The surface covered by this binder, on a Bacteroidota nucleotidyltransferase, combines loops rich in valine and proline with neighboring helices, and has charged side chains around its edges. The binder was a helical miniprotein of 65 residues. All structures and outcomes here were computed from a model, so they are plausible predictions that have not been measured.

Target sequence: MAAYNTLTSPITECVILAGGLGTRLRSVVADVPKCMAPVHNKPFLAYIIAYLESYGIERFIFSLGYRHEVITQYLTMHFPRLNAELVVEEEPLGTGGAIKLCCEKTAGNNVIVANGDTLFKADIHVLAKIHLQHRADCTLTLKPMHNFDRYGVVELKEDDTVKSFKEKQFYKEGLINGGLYALNVQSFLNEDLPQKFSFEKDYLEALYHKRTMIGILQDAYFIDIGIPEDYERAQRELSI

Starting binder: MKAEDMTDKELGLLLAKLNFAYMENGPPPRSEEEWERDMLEFAQKNFPEELELAAEKLGVEIEKR

The predicted pose of the binder on its target:
């Protein structure tokens, strides 16, 4: 007897951090959210949504900020059937504040968290499975990289819990935080954290030794459109 | 409509119109430094009144080509 299909994720909600603007001066036409940067004939955000849908994400909670109308209009026009919750920040809350606000809108006990500026095509089924099996507070998807200087390194213990976060410098090799997480919603909401904070600094790096934070290694496709070379590479590599 | 009478929401929708038209009908994007130029050139050719209105609202001068 063949096994029943288990391709759907046990976690079906995702928070997408889509409020970011780059640090560049913006021209008239580029005064839009970074995740709306064009890749072929679609905004980068469209590729992120397609990836998440391919892993069984059924409800999307968008953290929105500056020029959110552009994203809202795009979703209305091109994803009219998408089950989307739009959470608009009146002022920047940091990545942690944004996730916290979005987590108040989730229905499930766990949520996937993804950045709108990166596409990391890790296996979300594996991420969700490991997260739930370990009853983790947060599970980080880590990308193995070589010869880099733009990222810090995450080190794991033998049981795959986080051992340390190392600062950005040159590394011949290491595991970087890919910005794709599974998160226990109630665990996170119960943290004594302010309204404005960094998820990376004030949650992950500050609390990993007091929480169950698991890292999973996934050597998968990774693009950060904030990096000019990556943006050009995306034009060559992502499907029309 | 005058730029001074346009709301921030109306400006966002105007920017959406320009961006989506570029993605649908414009040339393929290039480098990060050049896609803004490509989008601006497309808008100057195809949506000059909309572009001028958005630029006036934002207080930005547009180089003529």
């Amino acid at each position: 007897m063949a096994a029943y299909n288990t391709l759907t994720s046990p976690i079906t909600e995702c928070v997408i951090l889509a409020g970011g603007l780059g640090t560049r001066l913006r021209s008239v036409v580029a005064d839009v959210p970074k995740c709306m940067a064009p890749v072929h004939n679609k905004p980068f955000l469209a590729y992120i949504i397609a990836y998440l849908e391919s892993y069984g994400i059924e409800r999307f909670i968008f953290s929105l900020g500056y020029r959110h109308e552009v994203i809202t209009q795009y979703l209305t026009m091109h994803f009219p059937r998408l089950n989307a919750e739009l959470v608009v920040e009146e002022e920047p809350l940091g990545t942690g504040g944004a996730i916290k606000l979005c987590c108040e809108k989730t229905a499930g006990n766990n949520v996937i968290v993804a950045n709108g500026d990166t596409l990391f095509k890790a296996d979300i089924h594996v991420l969700a499975k490991i997260h739930l099996q370990h009853r983790a507070d947060c599970t980080l998807t880590l990308k193995p990289m070589h010869n880099f200087d733009r990222y810090g390194v995450v080190e794991l213990k033998e049981d795959d819990t986080v051992k340390s976060f190392k600062e950005k410098q040159f590394y011949k090799e290491g595991l970087i935080n890919g910005g794709l997480y599974a998160l226990n919603v109630q665990s996170f909401l119960n943290e004594d954290l302010p309204q404005k904070f960094s998820f990376e600094k004030d949650y992950l790096e500050a609390l990993y030794h007091k929480r169950t934070m698991i890292g999973i290694l996934q050597d998968a496709y990774f693009i950060d459109i904030g990096i000019p070379e990556d943006y050009e590479r995306a034009q060559r590599e992502l499907s029309i | 409509m005058k730029a001074e009478d346009m709301t921030d929401k109306e400006l966002g929708l105007l920017l959406a119109k320009l961006n989506f038209a570029y993605m649908e009908n414009g040339p393929p994007p290039r480098s990060e430094e050049e896609w803004e130029r490509d989008m601006l050139e497309f808008a100057q050719k195809n949506f000059p009144e909309e572009l001028e209105l958005a630029a006036e609202k934002l207080g930005v001068e547009i180089e003529k080509r």

The first variant was L15E, in helix 1, where the leucine lay against target V28, D31 and R67. The predicted effect on binding was a large reduction. The binder could no longer be placed reliably, probably because a partly buried position tolerated a charge poorly.

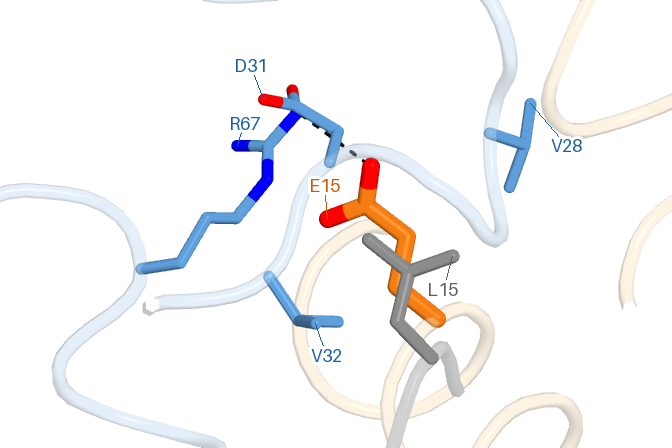
L15E, with the old side chain in gray, the new one in orange, and target V28, D31, V32 and R67 in blue. Dashes in these pictures mark polar contacts in a single prediction; only those that persist from model to model count as bonds in the text.

S31D changed a loop serine that rested on target E232. It sharply lowered predicted affinity. No dependable binding mode emerged, and repulsion between neighboring carboxylates was a likely cause.

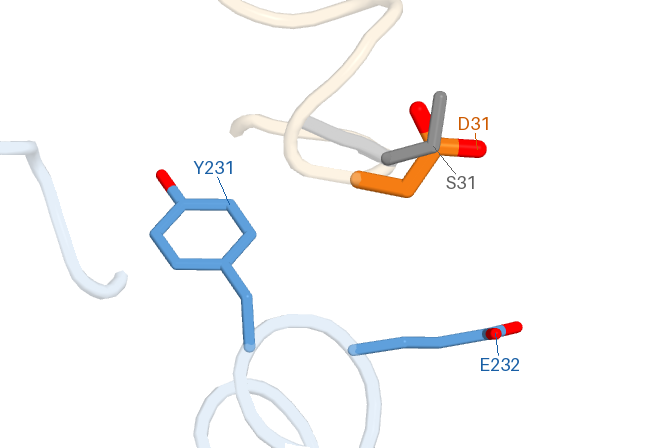
S31D beside target Y231 and E232.

R30E reversed the charge of a loop residue that only grazed target Y231 and Q235. The binder was expected to bind about as tightly, so the starting sequence remained the working design. The glutamate just brushed target E232 and Q235, which suggested a peripheral position.

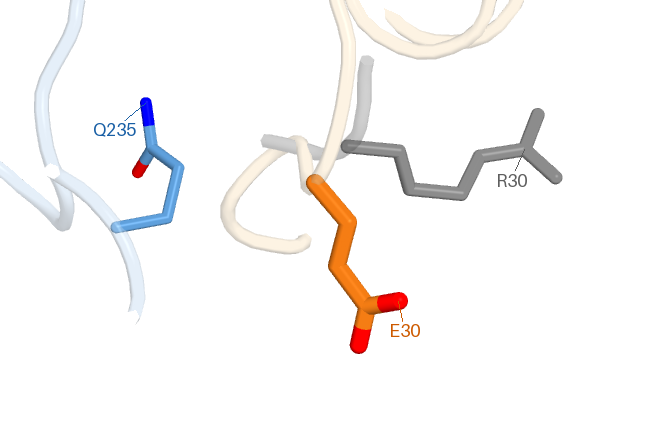
R30E near target Q235.

N19L+E36I replaced a helix 1 asparagine, hydrogen-bonded to the backbone of target V29, and a helix 2 glutamate that paired with target R24 and touched A30. Modelled binding fell steeply. The complex had no reliable arrangement. Losing polar anchors may have hurt, but the pair did not reveal each change's share.

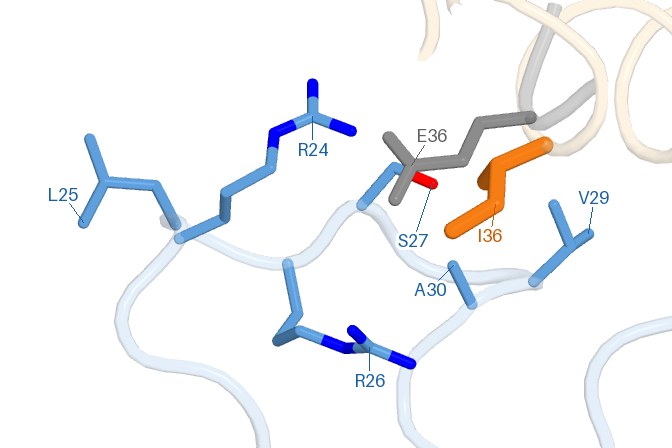
E36I laid onto the earlier design's pose, near target R24, R26, S27 and A30.

D8E lengthened a helix 1 side chain that hardly reached target R67 and E69. It raised predicted affinity and joined the working design. The glutamate formed a salt bridge with target R67, presumably because the extra methylene brought the charges within range.

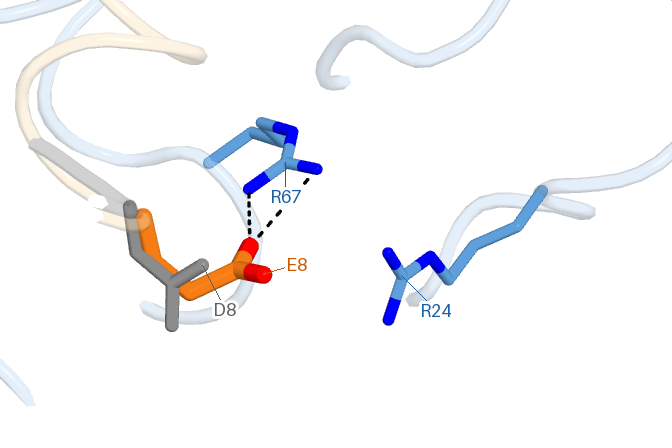
D8E with target R24 and R67.

L51I altered a helix 3 leucine that sat against target V28. Binding was expected to stay about the same, and leucine was kept. Isoleucine made the same contact, so either branching pattern seemed acceptable.

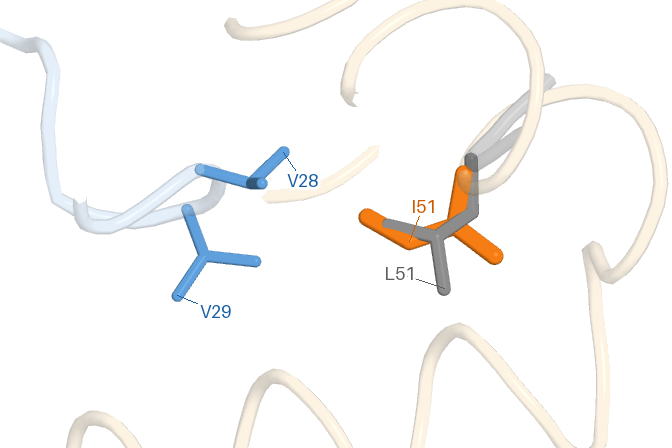
L51I beside target V28 and V29.

M23F replaced a helix 1 methionine nestled among target P38, N41, K42 and P43. Judged against the working design, the predicted effect was a large loss of binding. Phenylalanine kept those neighbors, but binder N19 lost its hydrogen bond, and binder A16 and F20 lost target Q73 and M36, respectively. The rigid ring may have nudged the helix out of place.

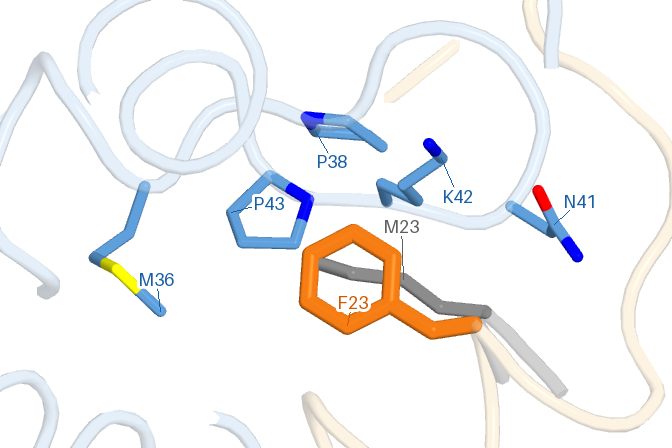
M23F among target P38, N41, K42 and P43.

L11F+E24S changed two helix 1 residues: the leucine leaned on target R67, while the glutamate had no consistent partner. Together they greatly lowered predicted affinity. The binder's placement became uncertain. Crowding by the ring was one possibility and a helix weakened by serine another, but neither change was tried alone.

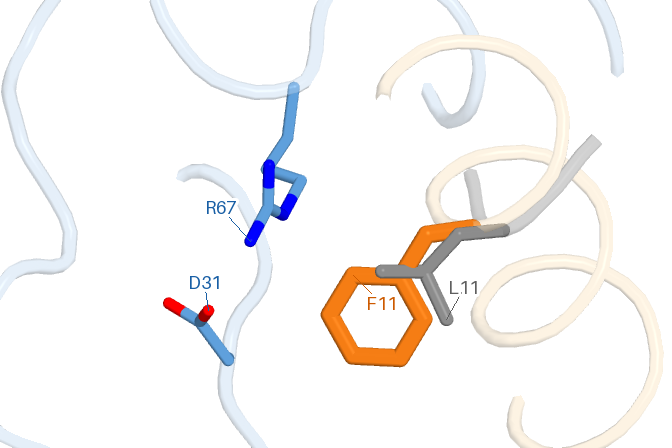
L11F near target D31 and R67.

E32Y replaced a helix 2 glutamate that formed a salt bridge with target R26. The binder was expected to bind much more tightly, and this became the working design. Tyrosine lay against target P228 and Y231 and hydrogen-bonded to the backbone of I225, while binder W35 gained target V32. Ring packing with an anchored hydroxyl apparently outweighed the lost charge pair.

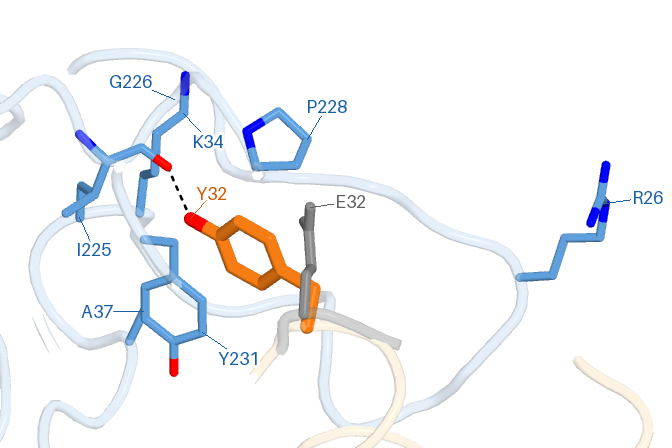
E32Y with target R26, I225, P228 and Y231.

N19L was then tried alone, the asparagine by now only skimming target V29 and V32. The predicted effect was a reduction in binding, and the variant was set aside. Leucine made only glancing contact with target M36 and V70. Binder E8 gained hydrogen bonds, but binder L15 lost target D31 and binder S31 lost target E232. The leucine seemed poorly seated in this background.

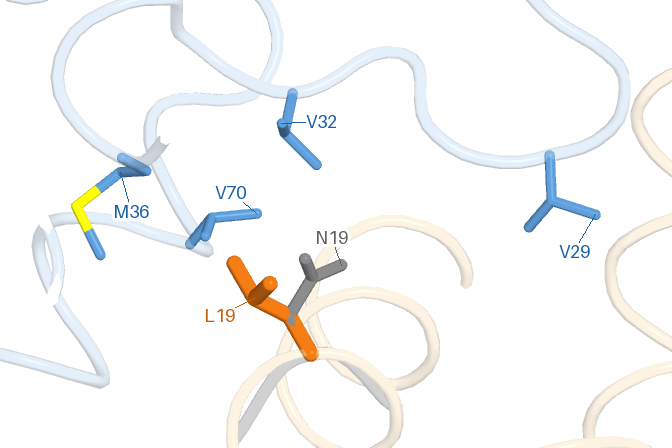
N19L among target V29, V32, M36 and V70.

F20I removed a helix 1 ring that spanned target M36, V70, Q73, Y74 and M77. It lowered predicted affinity. Isoleucine held on to target Q73, Y74 and M77 but lost M36 and V70, probably being too short to fill the patch.

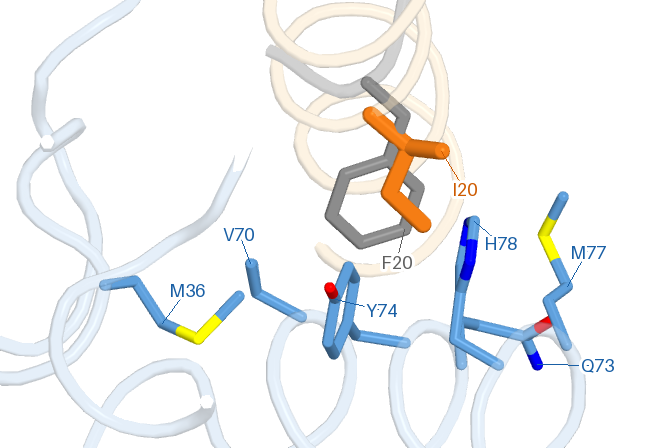
F20I against target M36, V70, Q73, Y74 and M77.

W35F shrank a helix 2 residue that covered target V32, A37 and P38. The variant was expected to bind about as tightly, and tryptophan stayed. Phenylalanine retained only target P38, so the contacts did not explain why the change cost so little.

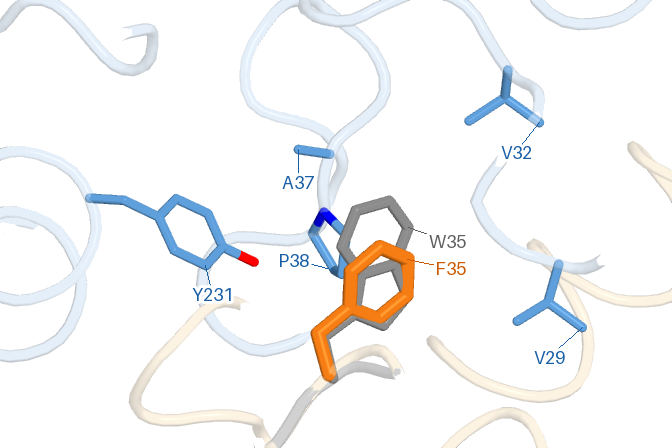
W35F near target V32, A37 and P38.

N19L+S31T changed the asparagine lying loosely by target V29 and V32 along with the loop serine on target E232. The predicted effect on binding was an improvement, and both changes were carried forward. Leucine now settled against target V32 and M36, threonine kept the E232 contact, and binder Y32 and W35 both reached target L25. Since N19L alone had hurt the same working design, adding S31T made the difference, perhaps by shaping the loop so that the helices seated better. Whether threonine would have helped without the leucine was not tested.

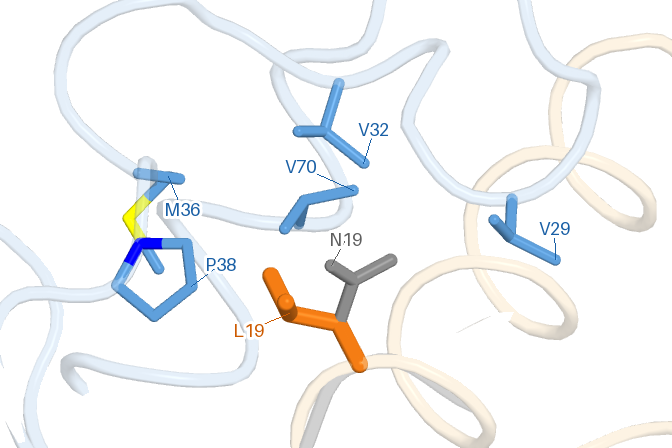
N19L, from N19L+S31T, with target V29, V32, M36 and V70.

W35M replaced the tryptophan, which at this point touched target L25, A30, V32, A37 and P38. It left predicted affinity essentially unchanged and was not adopted. Like phenylalanine, methionine kept only target P38, while binder Y22 also picked up that proline. Hydrophobic cover there may have been all this position needed to supply.

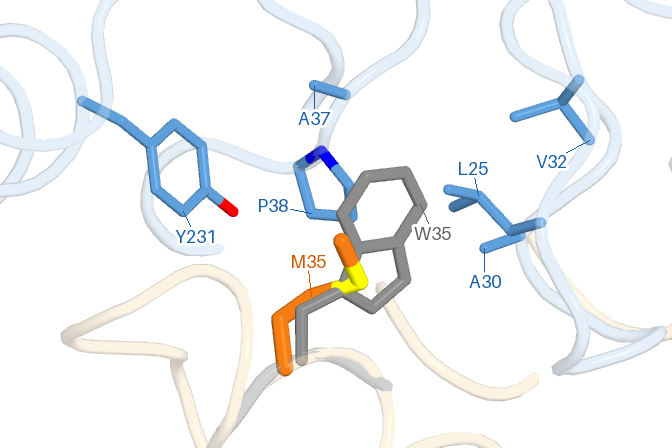
W35M with target L25, A30, V32, A37 and P38.

F20W enlarged the ring resting on target V70, Q73, Y74 and M77. The binder was expected to bind less tightly. Tryptophan gained target M36 but lost Q73, and binder L19 lost its own contact with M36. Taken with F20I, this suggested a site shaped for phenylalanine, with both smaller and larger replacements fitting less well.

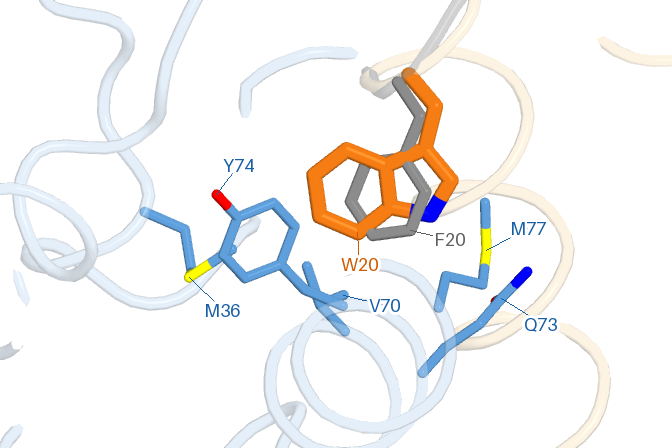
F20W against target M36, V70, Q73, Y74 and M77.

E36Y replaced a glutamate that now lay along target L25 and S27 and hydrogen-bonded to the backbone of R26. The computed effect on binding was a large reduction. Tyrosine touched target V29 instead, and binder Y32 lost its hydrogen bond to target I225. The carboxylate had probably pinned helix 2 to the target loop, which would also fit the earlier result with N19L+E36I.

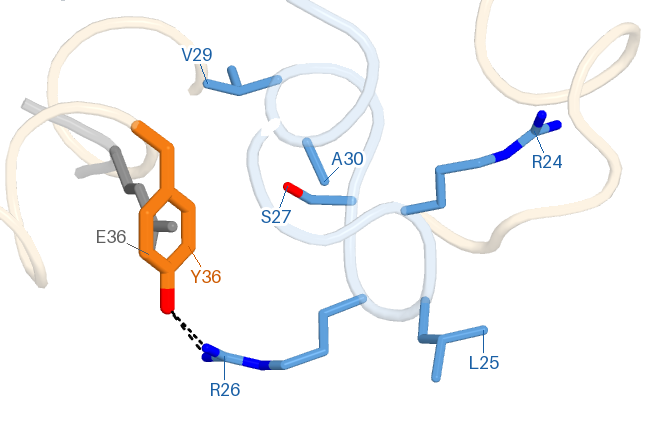
E36Y beside target L25, R26, S27 and V29.

Y32E restored the original glutamate in place of the tyrosine that engaged target L25, I225, P228 and Y231. It lowered predicted affinity, so tyrosine stayed. The glutamate merely grazed target Y231 and did not recover its salt bridge to R26, supporting the idea that this site preferred the aromatic side chain.

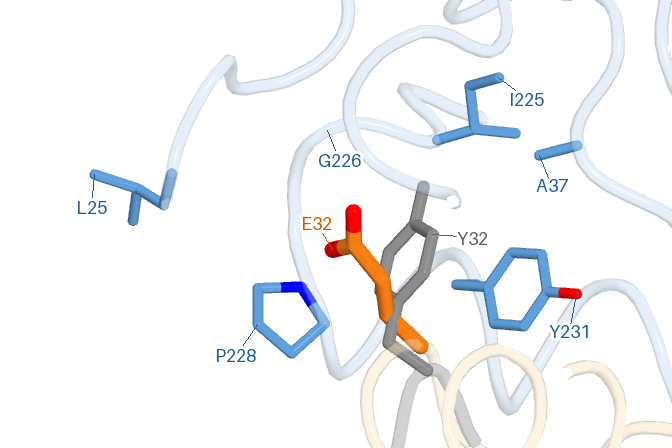
Y32E with target L25, I225, P228 and Y231.

The best design overall was D8E+N19L+S31T+E32Y. It had a confidently modelled interface and was predicted to bind far better than the starting binder.

Final sequence: MKAEDMTEKELGLLLAKLLFAYMENGPPPRTYEEWERDMLEFAQKNFPEELELAAEKLGVEIEKR

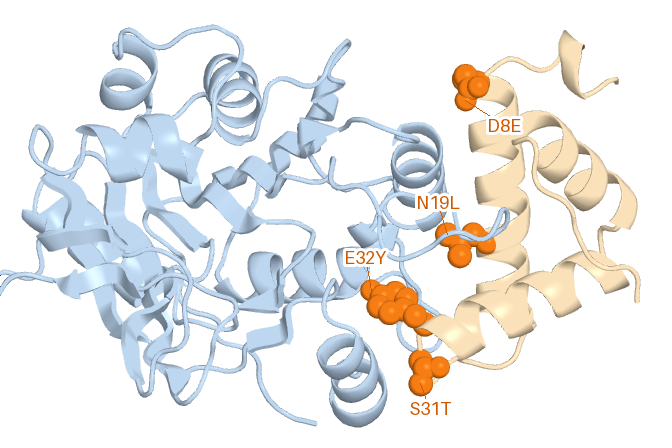
The whole final complex, with the target in pale blue, the binder in pale orange and the side chains that differ from the start as orange spheres.

For this target, the predictions favored a closely fitted hydrophobic face on binder helix 1. That meant leucine at 15 against target D31 and R67, phenylalanine at 20 on the target helix carrying V70 and Y74, and flexible methionine at 23 beside target P38 and P43. A glutamate at binder position 8 was long enough to pair with target R67. Leucine at 19, on target V32 and M36, was favored only when accompanied by threonine at 31.

On helix 2, they favored tyrosine at 32, against target P228 and Y231, and glutamate at 36, each hydrogen-bonded to the target backbone. Binder positions 35 and 51 accepted the other hydrophobic residues tried, and 30 tolerated a charge reversal. The changes to avoid in the binder were a negative charge at 15 or 31, a smaller or larger residue at 20, an aromatic ring at 23 or 36, and the pairs L11F+E24S and N19L+E36I.